Substitutions in a nanobody against a pufferfish C1q domain-containing protein

Target sequence: AQFFRACGWTLNSCHVEVWCLFPTGVLFTAVLQTGGNVGPFQGDTTLIFNRAITNVGEAYDISTGLFKAPVTGYYCFSFSYQADKREQSGLTLMKNSEAIVKAFNSNKPGSQHVDNASSTACLELQQGDKVSVVLPNGCHVCGIGGTTSFTGFLISKA

Starting nanobody sequence: QVQLQESGGGLVQAGGSLRLSCAASGSSVSDNIVTWYRQAPGKQREWVATMLDNGNAYYASSVEGRFTLSRDNAKNTVYLQMNSLKPEDTAVYYCNLYSGDKHYWGQGTQVTVSS

Backbone model:
């Protein structure tokens, strides 16, 4: 959906109002909201960030985990995750079928630590390009408390 | 013509079980993402669980541990096994299939959990 503020001039001897038609923003932040860890799975698996904190422009689909670029332009995406177990953790940002950036932990046994990692990329996208976050084969992330999140927004149209 | 038919709803006592079915035609459940939502009267539609095309499943925190997704590719059907049902699970349950960049919806099946 697009939201516009119309631009116009109303003149009354000492008063001028300017209204502008502004393009609708595109931005989202979504989190995992599950009952526990997500993964490990056999095979690379698209993560579905099922709780939208913000989803202006409705470009992120919380039922599929896909962001679909509504316009050609420059976008920024960031993910962050927490992992609370000894097991391998990591995420990959995908543009269509292409891996763009990754974050990853090969944890050592015996740690009580919670691992946190993030990665960010700015991308030129064509209208209809898809961006998603993939949980690699054998990896896990924490799915509670908003500790694993995905954010994206349009910087400018091309 | 992608069509979805939900079934298996009904009235059940708290603590009981139901199994919902979402039978698809015109598109394959094994190639596509299938999601269950629910909507209680006066509430917004709530995500319940999703089965990905690779067969892995996600669950909302309110149902994790109690609900289980499965599928039968030969019958082109996704099942939602609902155990330990609570009155809060009372809602119309909808199946959604995402195929060809479009969402397809069933008409819903009523689940009522009495105390």
């Amino acid at each position: 959906a697009q939201f516009f503020r119309a631009c116009g001039w109303t003149l009354n001897s000492c008063h001028v109002e300017v209204w502008c038609l502004f393009p609708t923003g595109v931005l989202f932040t979504a989190v995992l909201q599950t009952g526990g860890n997500v993964g490990p799975f056999q095979g690379d698996t698209t993560l579905i960030f099922n709780r939208a904190i913000t989803n202006v422009g409705e470009a992120y689909d919380i039922s599929t985990g896909l962001f679909k670029a509504p316009v050609t332009g420059y976008y920024c995406f960031s993910f962050s995750y927490q992992a609370d177990k000894r097991e391998q953790s990591g995420l990959t940002l995908m543009k269509n079928s292409e891996a763009i950036v990754k974050a990853f932990n090969s944890n050592k046994p015996g740690s009580q630590h919670v691992d946190n990692a993030s990665s960010t990329a700015c991308l030129e996208l064509q209208q209809g390009d898809k961006v998603s976050v993939v949980l690699p084969n054998g990896c896990h992330v924490c799915g509670i408390g908003g500790t694993t999140s995905f954010t994206g927004f349009l910087i400018s149209k091309a | 013509q992608v069509q979805l038919q939900e079934s298996g709803g009904g009235l059940v006592q708290a603590g009981g079980s139901l199994r919902l079915s979402c039978a698809a035609s015109g598109s394959s459940v094994s190639d596509n993402i299938v999601t269950w939502y629910r909507q209680a009267p006066g509430k917004q539609r709530e995500w319940v669980a999703t089965m990905l095309d690779n067969g892995n499943a996600y669950y909302a925190s309110s149902v994790e541990g109690r609900f289980t997704l499965s599928r039968d590719n030969a019958k082109n059907t996704v099942y939602l096994q609902m155990n330990s049902l609570k009155p809060e699970d009372t809602a119309v349950y909808y199946c959604n299939l995402y195929s060809g960049d479009k969402h397809y919806w069933g008409q819903g099946t009523q689940v009522t959990v009495s105390s």

The target was a C1q domain-containing protein from Tetraodontidae, the pufferfishes, and the sequence shown may be one domain of it. The binder was a 115-residue nanobody (VHH), numbered sequentially along its chain, as was the target. Every structure and binding outcome described here was computed, and none was measured.

The site consisted mostly of loops: target residues Gln33 to Gly35, Val38, Phe41 to Ile48, Asp61 to Thr64, and Leu66. Neighbouring strands added Asn50, Lys68 and Lys130. In the starting model, the binder's CDR2 lay along the stretch from Phe41 to Ile48, CDR1 reached Thr64, and CDR3 met Asp61, Thr64 and the lysines. Each trial was built on the best design up to that point, called the parent, and compared with it.

Trial 1 was Leu52→Val in CDR2, where the leucine had rested against target Thr45 and Ile48. The substitution was predicted to boost binding, and it was carried forward. Valine kept the contact with Ile48 and gave up Thr45. Elsewhere, binder Tyr58 reached target Phe41, while binder Glu64 lost its hydrogen bond to the backbone of target Gly35. A shorter hydrophobic side chain may have let CDR2 settle more comfortably while still covering Ile48.

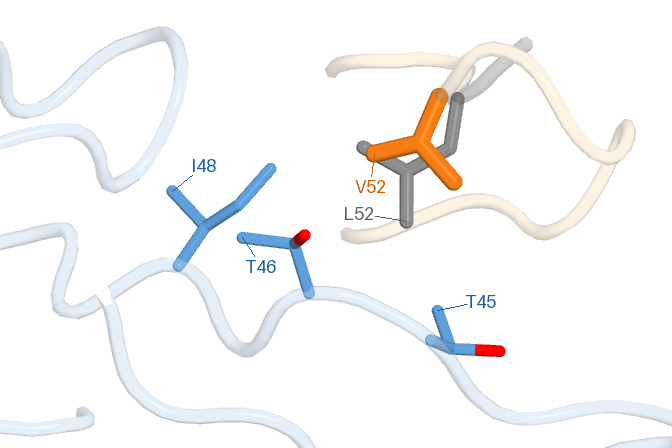
Leu52→Val beside target Thr45, Thr46 and Ile48, with the old side chain in gray, the new one in orange and target residues in blue. In every panel, a dashed line is a polar contact in that particular model; only those that persist from model to model count as bonds in the text.

Trial 2 made Thr35→Gln in CDR1. The threonine had only grazed target Ser63. Predicted binding fell sharply, and the parent was retained. Glutamine lay against Ser63 and hydrogen-bonded to its backbone, so the new contacts did not explain the loss. One possibility was that the longer side chain fitted poorly in the space available.

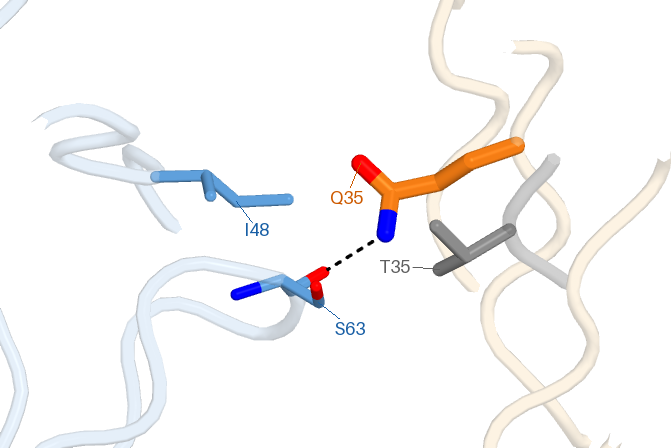
Thr35→Gln, shown with target Ile48 and Ser63.

Trial 3 tested Thr50→Leu in CDR2, at a residue that had sat against target Ile48. This was predicted to diminish binding greatly, and the variant was dropped. The complex could not be modelled with confidence, leaving no reliable contacts to inspect. Leucine is a natural hydrophobic partner for isoleucine, but this position may have needed threonine's compact, branched shape or its hydroxyl.

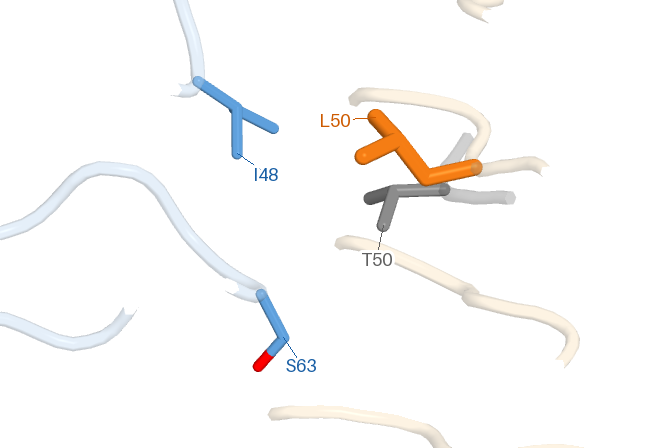
Thr50→Leu, shown with target Ile48 and Ser63.

Trial 4 combined Thr35→Leu/Asn54→Gln. Binder Thr35 had been at the edge of contact with target Ser63, and Asn54, in CDR2, had hydrogen-bonded to target Thr45 and the backbone of Asp44. The pair was predicted to diminish binding and was not kept. Leu35 made fuller contact with Ser63, but Gln54 lost the hydrogen bonds and merely brushed target Gln42 and Gly43. An extra methylene probably put the amide out of register with its partners, although the effects of the two substitutions could not be separated.

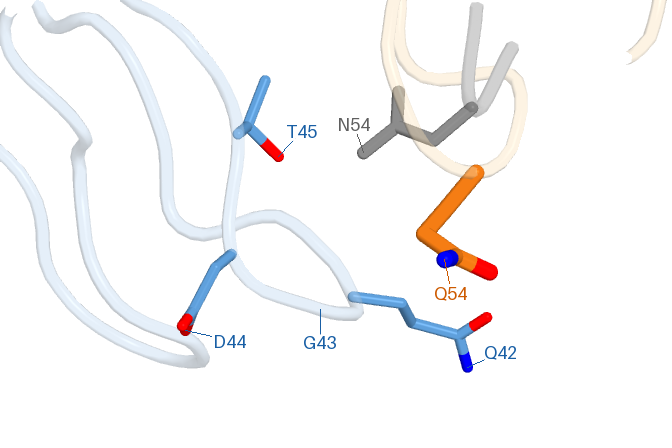
Asn54→Gln, shown with target Gln42, Gly43, Asp44 and Thr45.

Trial 5 combined Ile33→Met/Tyr58→Asn. Ile33, in CDR1, had touched target Thr64. Tyr58, in CDR2, had covered target Val38, Phe41, Leu47 and Ile48 and hydrogen-bonded to the backbone of Thr46. Together the substitutions were predicted to boost binding, and both entered the parent. Met33 spanned target Thr46 and Thr64, whereas Asn58 retained only Ile48. Binder Thr35 gained a hydrogen bond to the backbone of target Ser63, and framework residues Trp47 and Ser61 came against target Ile48 and Thr34, respectively. The flexible methionine, the smaller residue at 58, or both may have allowed a better overall seating.

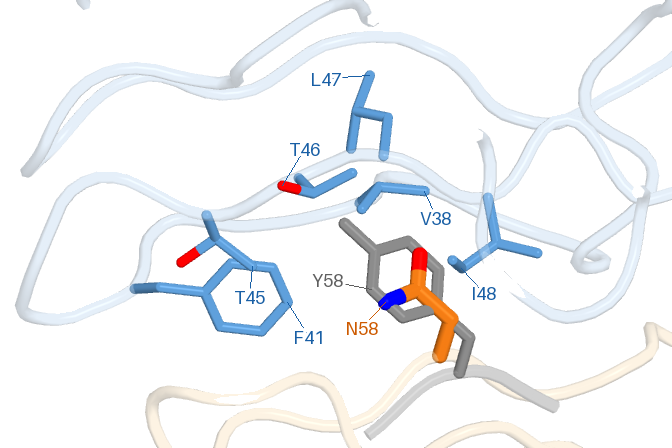
Tyr58→Asn, shown with target Val38, Phe41, Thr45, Thr46, Leu47 and Ile48.

Trial 6 was Asn54→Leu, at the binder residue that still hydrogen-bonded to target Thr45 and the Asp44 backbone. A large loss of binding was predicted, so Asn54 stayed. No dependable binding arrangement emerged. Leucine resembles asparagine in size but cannot form side-chain hydrogen bonds. Taken with the glutamine variant, this suggested that the target loop called for a polar group at just the reach of asparagine.

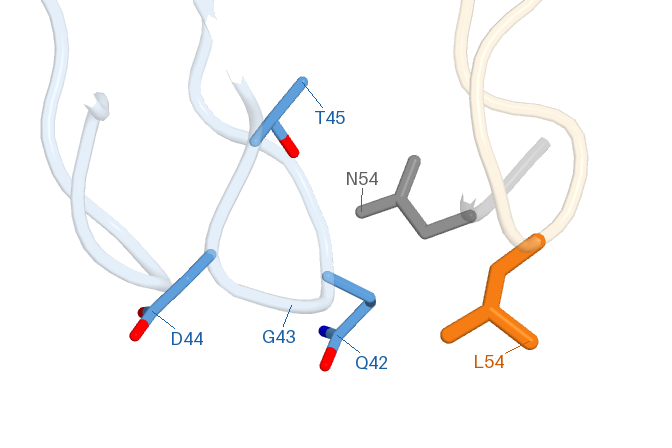
Asn54→Leu overlaid on the parent's pose, with target Gln42, Gly43, Asp44 and Thr45.

Trial 7 made Asn58→His, replacing a binder residue whose only contact had been target Ile48. Histidine was predicted to boost binding, and this variant became the parent. The ring lay against target Phe41, Leu47 and Ile48, and the residue hydrogen-bonded to the backbone of Thr46. Imidazole offers both a flat face and polar nitrogens, which probably suited a hydrophobic patch bordered by exposed backbone. It recovered much of what tyrosine had touched, with less bulk.

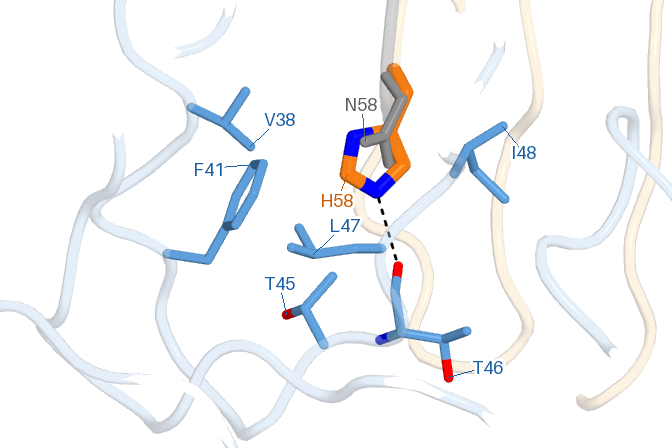
Asn58→His, shown with target Val38, Phe41, Thr45, Thr46, Leu47 and Ile48.

Trial 8 combined Thr35→Tyr/His58→Tyr. In the parent, binder Thr35 touched target Ser63 and hydrogen-bonded to its backbone, while His58 engaged Phe41, Thr46, Leu47 and Ile48. The double substitution was predicted to diminish binding severely and was discarded. The model gave no trustworthy placement for the nanobody. Both side chains had grown, so crowding was plausible, but this trial could not assign it to either position.

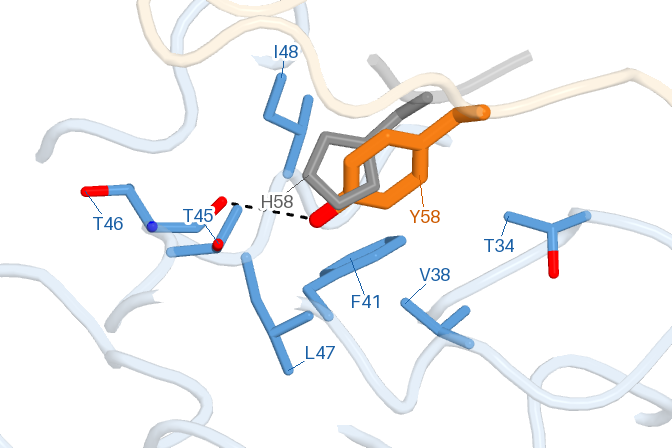
His58→Tyr, shown with target Thr34, Val38, Phe41, Thr45, Thr46, Leu47 and Ile48.

Trial 9 tested Thr50→Asn in the binder. By now the threonine both touched target Ile48 and hydrogen-bonded to the backbone of Ser63. Binding was predicted to be much weaker, and the parent stood. The position of the variant on the target was uncertain. Asparagine can form hydrogen bonds, but it lacks threonine's methyl group and holds its polar atoms farther out. Polarity alone therefore seemed no more sufficient here than hydrophobicity alone had been.

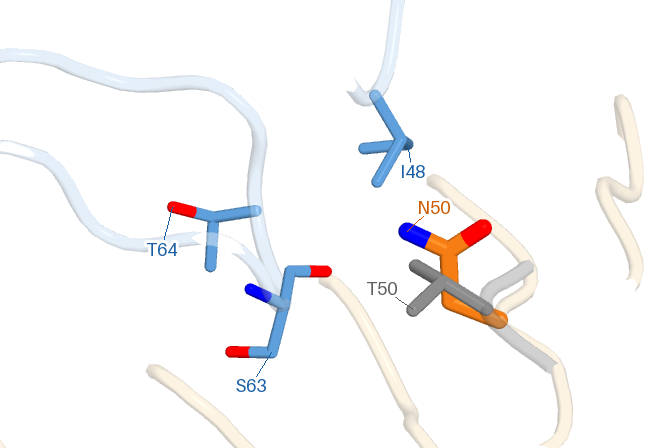
Thr50→Asn overlaid on the parent's pose, with target Ile48, Ser63 and Thr64.

Trial 10 made Tyr98→Val in CDR3, where the aromatic ring had lain across target Thr64 and Leu66. The substitution was predicted to diminish binding by a wide margin and was set aside. No reliable complex was obtained. Valine was probably too short to cover the same surface, and the ring may also have helped hold CDR3 in shape.

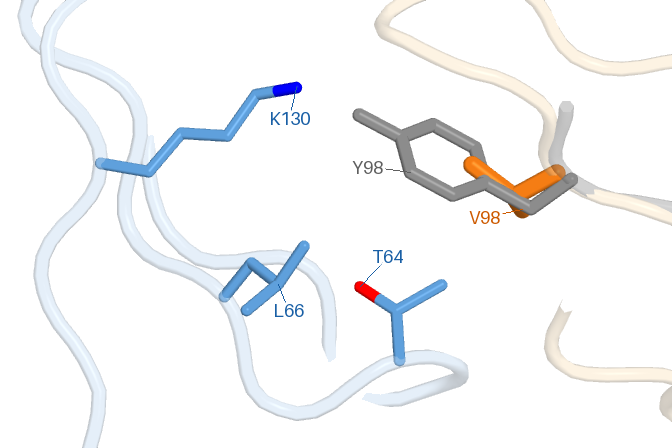
Tyr98→Val, shown with target Thr64, Leu66 and Lys130.

Trial 11 was Asn56→Arg in CDR2. The asparagine had rested on target Phe41 and hydrogen-bonded to Thr45 and the backbone of Gln42. Predicted binding dropped steeply, so the asparagine was kept. The variant could not be placed confidently on the target. Arginine can donate hydrogen bonds and stack on aromatic rings, but its length and charge probably did not suit partners that a short, neutral amide already reached.

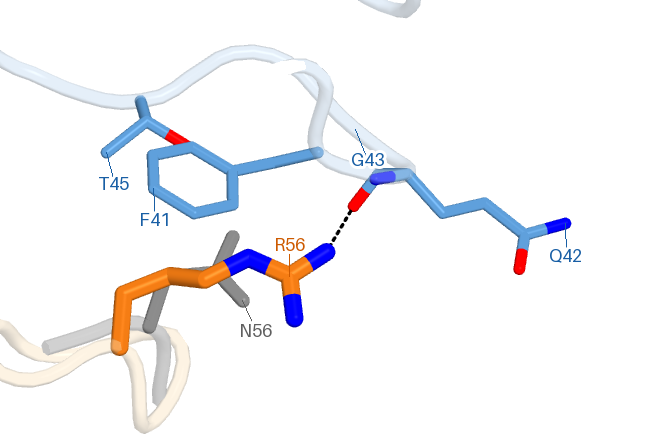
Asn56→Arg, shown with target Phe41, Gln42, Gly43 and Thr45.

Trial 12 tested Thr50→Lys, at the binder threonine that linked target Ile48 and the Ser63 backbone. Lysine was predicted to diminish binding greatly and was not carried forward. Again the modelled complex was unreliable. Leucine, asparagine and lysine differ widely in chemistry, yet all extend farther than threonine and lack its branch next to the backbone. A tight space that fitted threonine's shape was the simplest inference.

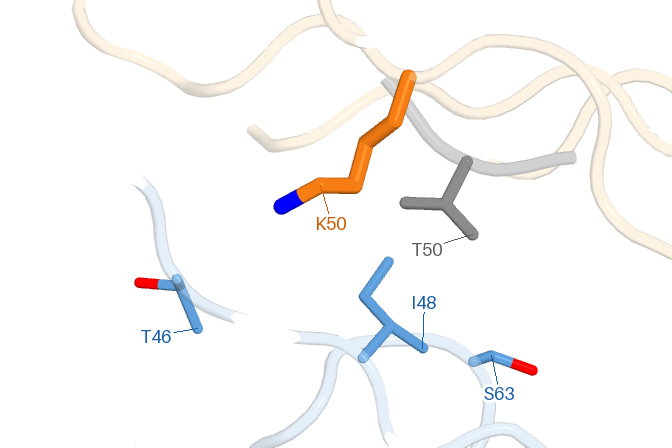
Thr50→Lys, shown with target Thr46, Ile48 and Ser63.

Trial 13 combined Ala57→Leu/Tyr59→Asn in CDR2. Ala57 had made only glancing contact with target Phe41, as had Tyr59 with target Thr34. A large decline in binding was predicted, and neither substitution was retained. The new residues were just as marginal at the interface. However, binder Thr35 lost its hydrogen bond to the backbone of target Ser63, and binder Trp47 lost contact with target Ile48. The effect was probably indirect, with one or both substitutions altering the strand that carries His58 and shifting how the nanobody sat.

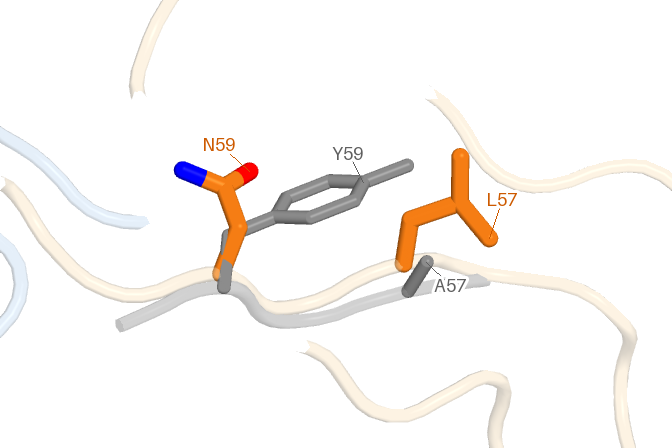
Ala57→Leu/Tyr59→Asn, with no target residue near enough to be drawn.

Trial 14 made His58→Tyr on its own. The histidine had contacted target Phe41, Leu47 and Ile48 and hydrogen-bonded to the Thr46 backbone. This substitution was predicted to diminish binding sharply, and His58 remained. Tyrosine touched Val38, Phe41 and Ile48 but missed Leu47 and the hydrogen bond. Binder Thr35 and Tyr37 also lost their contacts with target Ser63, suggesting that the larger ring tilted the nanobody away from that loop. Tyrosine had reached Leu47 and Thr46 in an earlier parent that carried Ile33, so its fit apparently depended on the rest of the interface.

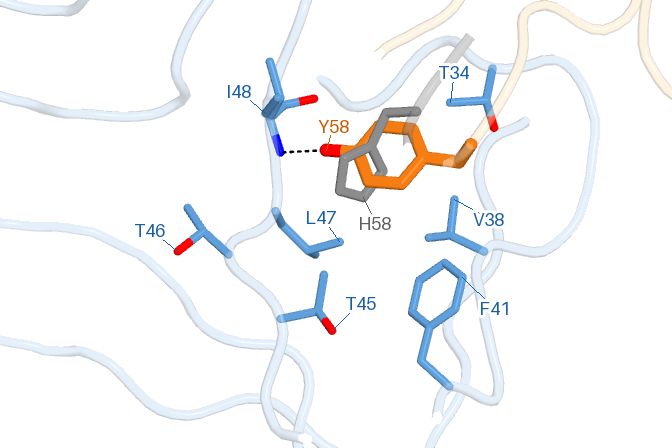
His58→Tyr, shown with target Thr34, Val38, Phe41, Thr45, Thr46, Leu47 and Ile48.

Trial 15 was Asp101→Ile in CDR3, where the aspartate had formed a salt bridge with target Lys130. Binding was predicted to suffer heavily, and the parent was unchanged. The model did not settle on a credible complex. Isoleucine removed the negative charge and would have put a hydrophobic group near target Lys68 and Lys130, probably leaving that positive patch without a partner.

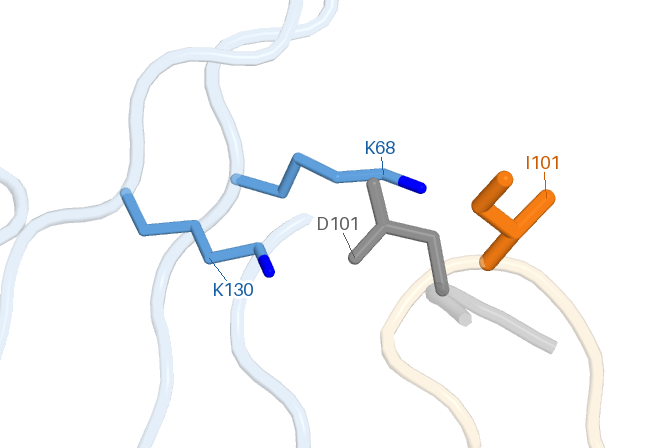
Asp101→Ile overlaid on the parent's pose, with target Lys68 and Lys130.

The best design overall was the one from trial 7, which differed from the start by Ile33→Met/Leu52→Val/Tyr58→His. It was predicted to bind far better than the starting nanobody, and its interface was modelled with confidence.

Final nanobody sequence: QVQLQESGGGLVQAGGSLRLSCAASGSSVSDNMVTWYRQAPGKQREWVATMVDNGNAHYASSVEGRFTLSRDNAKNTVYLQMNSLKPEDTAVYYCNLYSGDKHYWGQGTQVTVSS

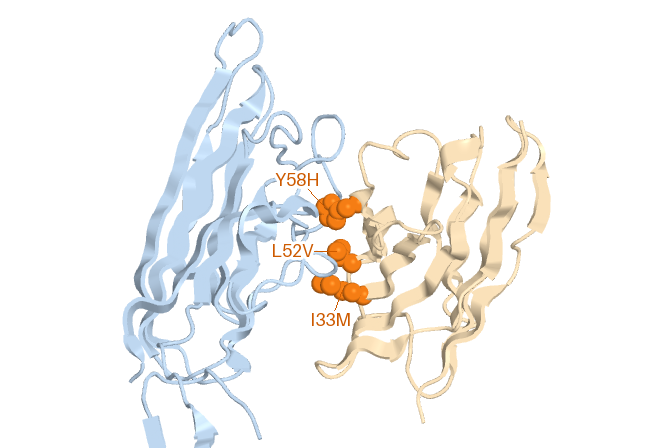
The whole final complex, with the target in pale blue, the binder in pale orange and the side chains that differ from the start as orange spheres.

For this target, the predictions favored compact side chains around the hydrophobic patch of Phe41, Leu47 and Ile48. On the binder, that meant a short hydrophobic residue such as Val52 and a small, polar ring such as His58, which also reached the target's Thr46 backbone. The adjoining target loop, from Gln42 to Thr45, was best matched by the short amides of binder Asn54 and Asn56.

At target Ser63, the predictions favored keeping the small hydroxyl-bearing Thr35 and Thr50 of the binder, with Thr50 also touching Ile48. Target Thr64 was covered by binder Met33 and by the broad ring of Tyr98, which extended to Leu66, although methionine's own contribution was never isolated. Target Lys130 called for an acidic partner, supplied by binder Asp101. Binder Tyr37, Trp47, Ser61 and His103 completed the modelled interface but were not varied.

The predictions argued against enlarging binder positions 35 and 50, lengthening the side chains at 54 and 56 or removing their amides, shrinking Tyr98, and making position 101 hydrophobic. They also advised caution with binder residues such as 57 and 59, which hardly met the target yet appeared to influence the fit. Additional contacts at a single position did not guarantee better predicted binding, and the favored design was one that engaged the Ile48 patch and the Ser63 loop together.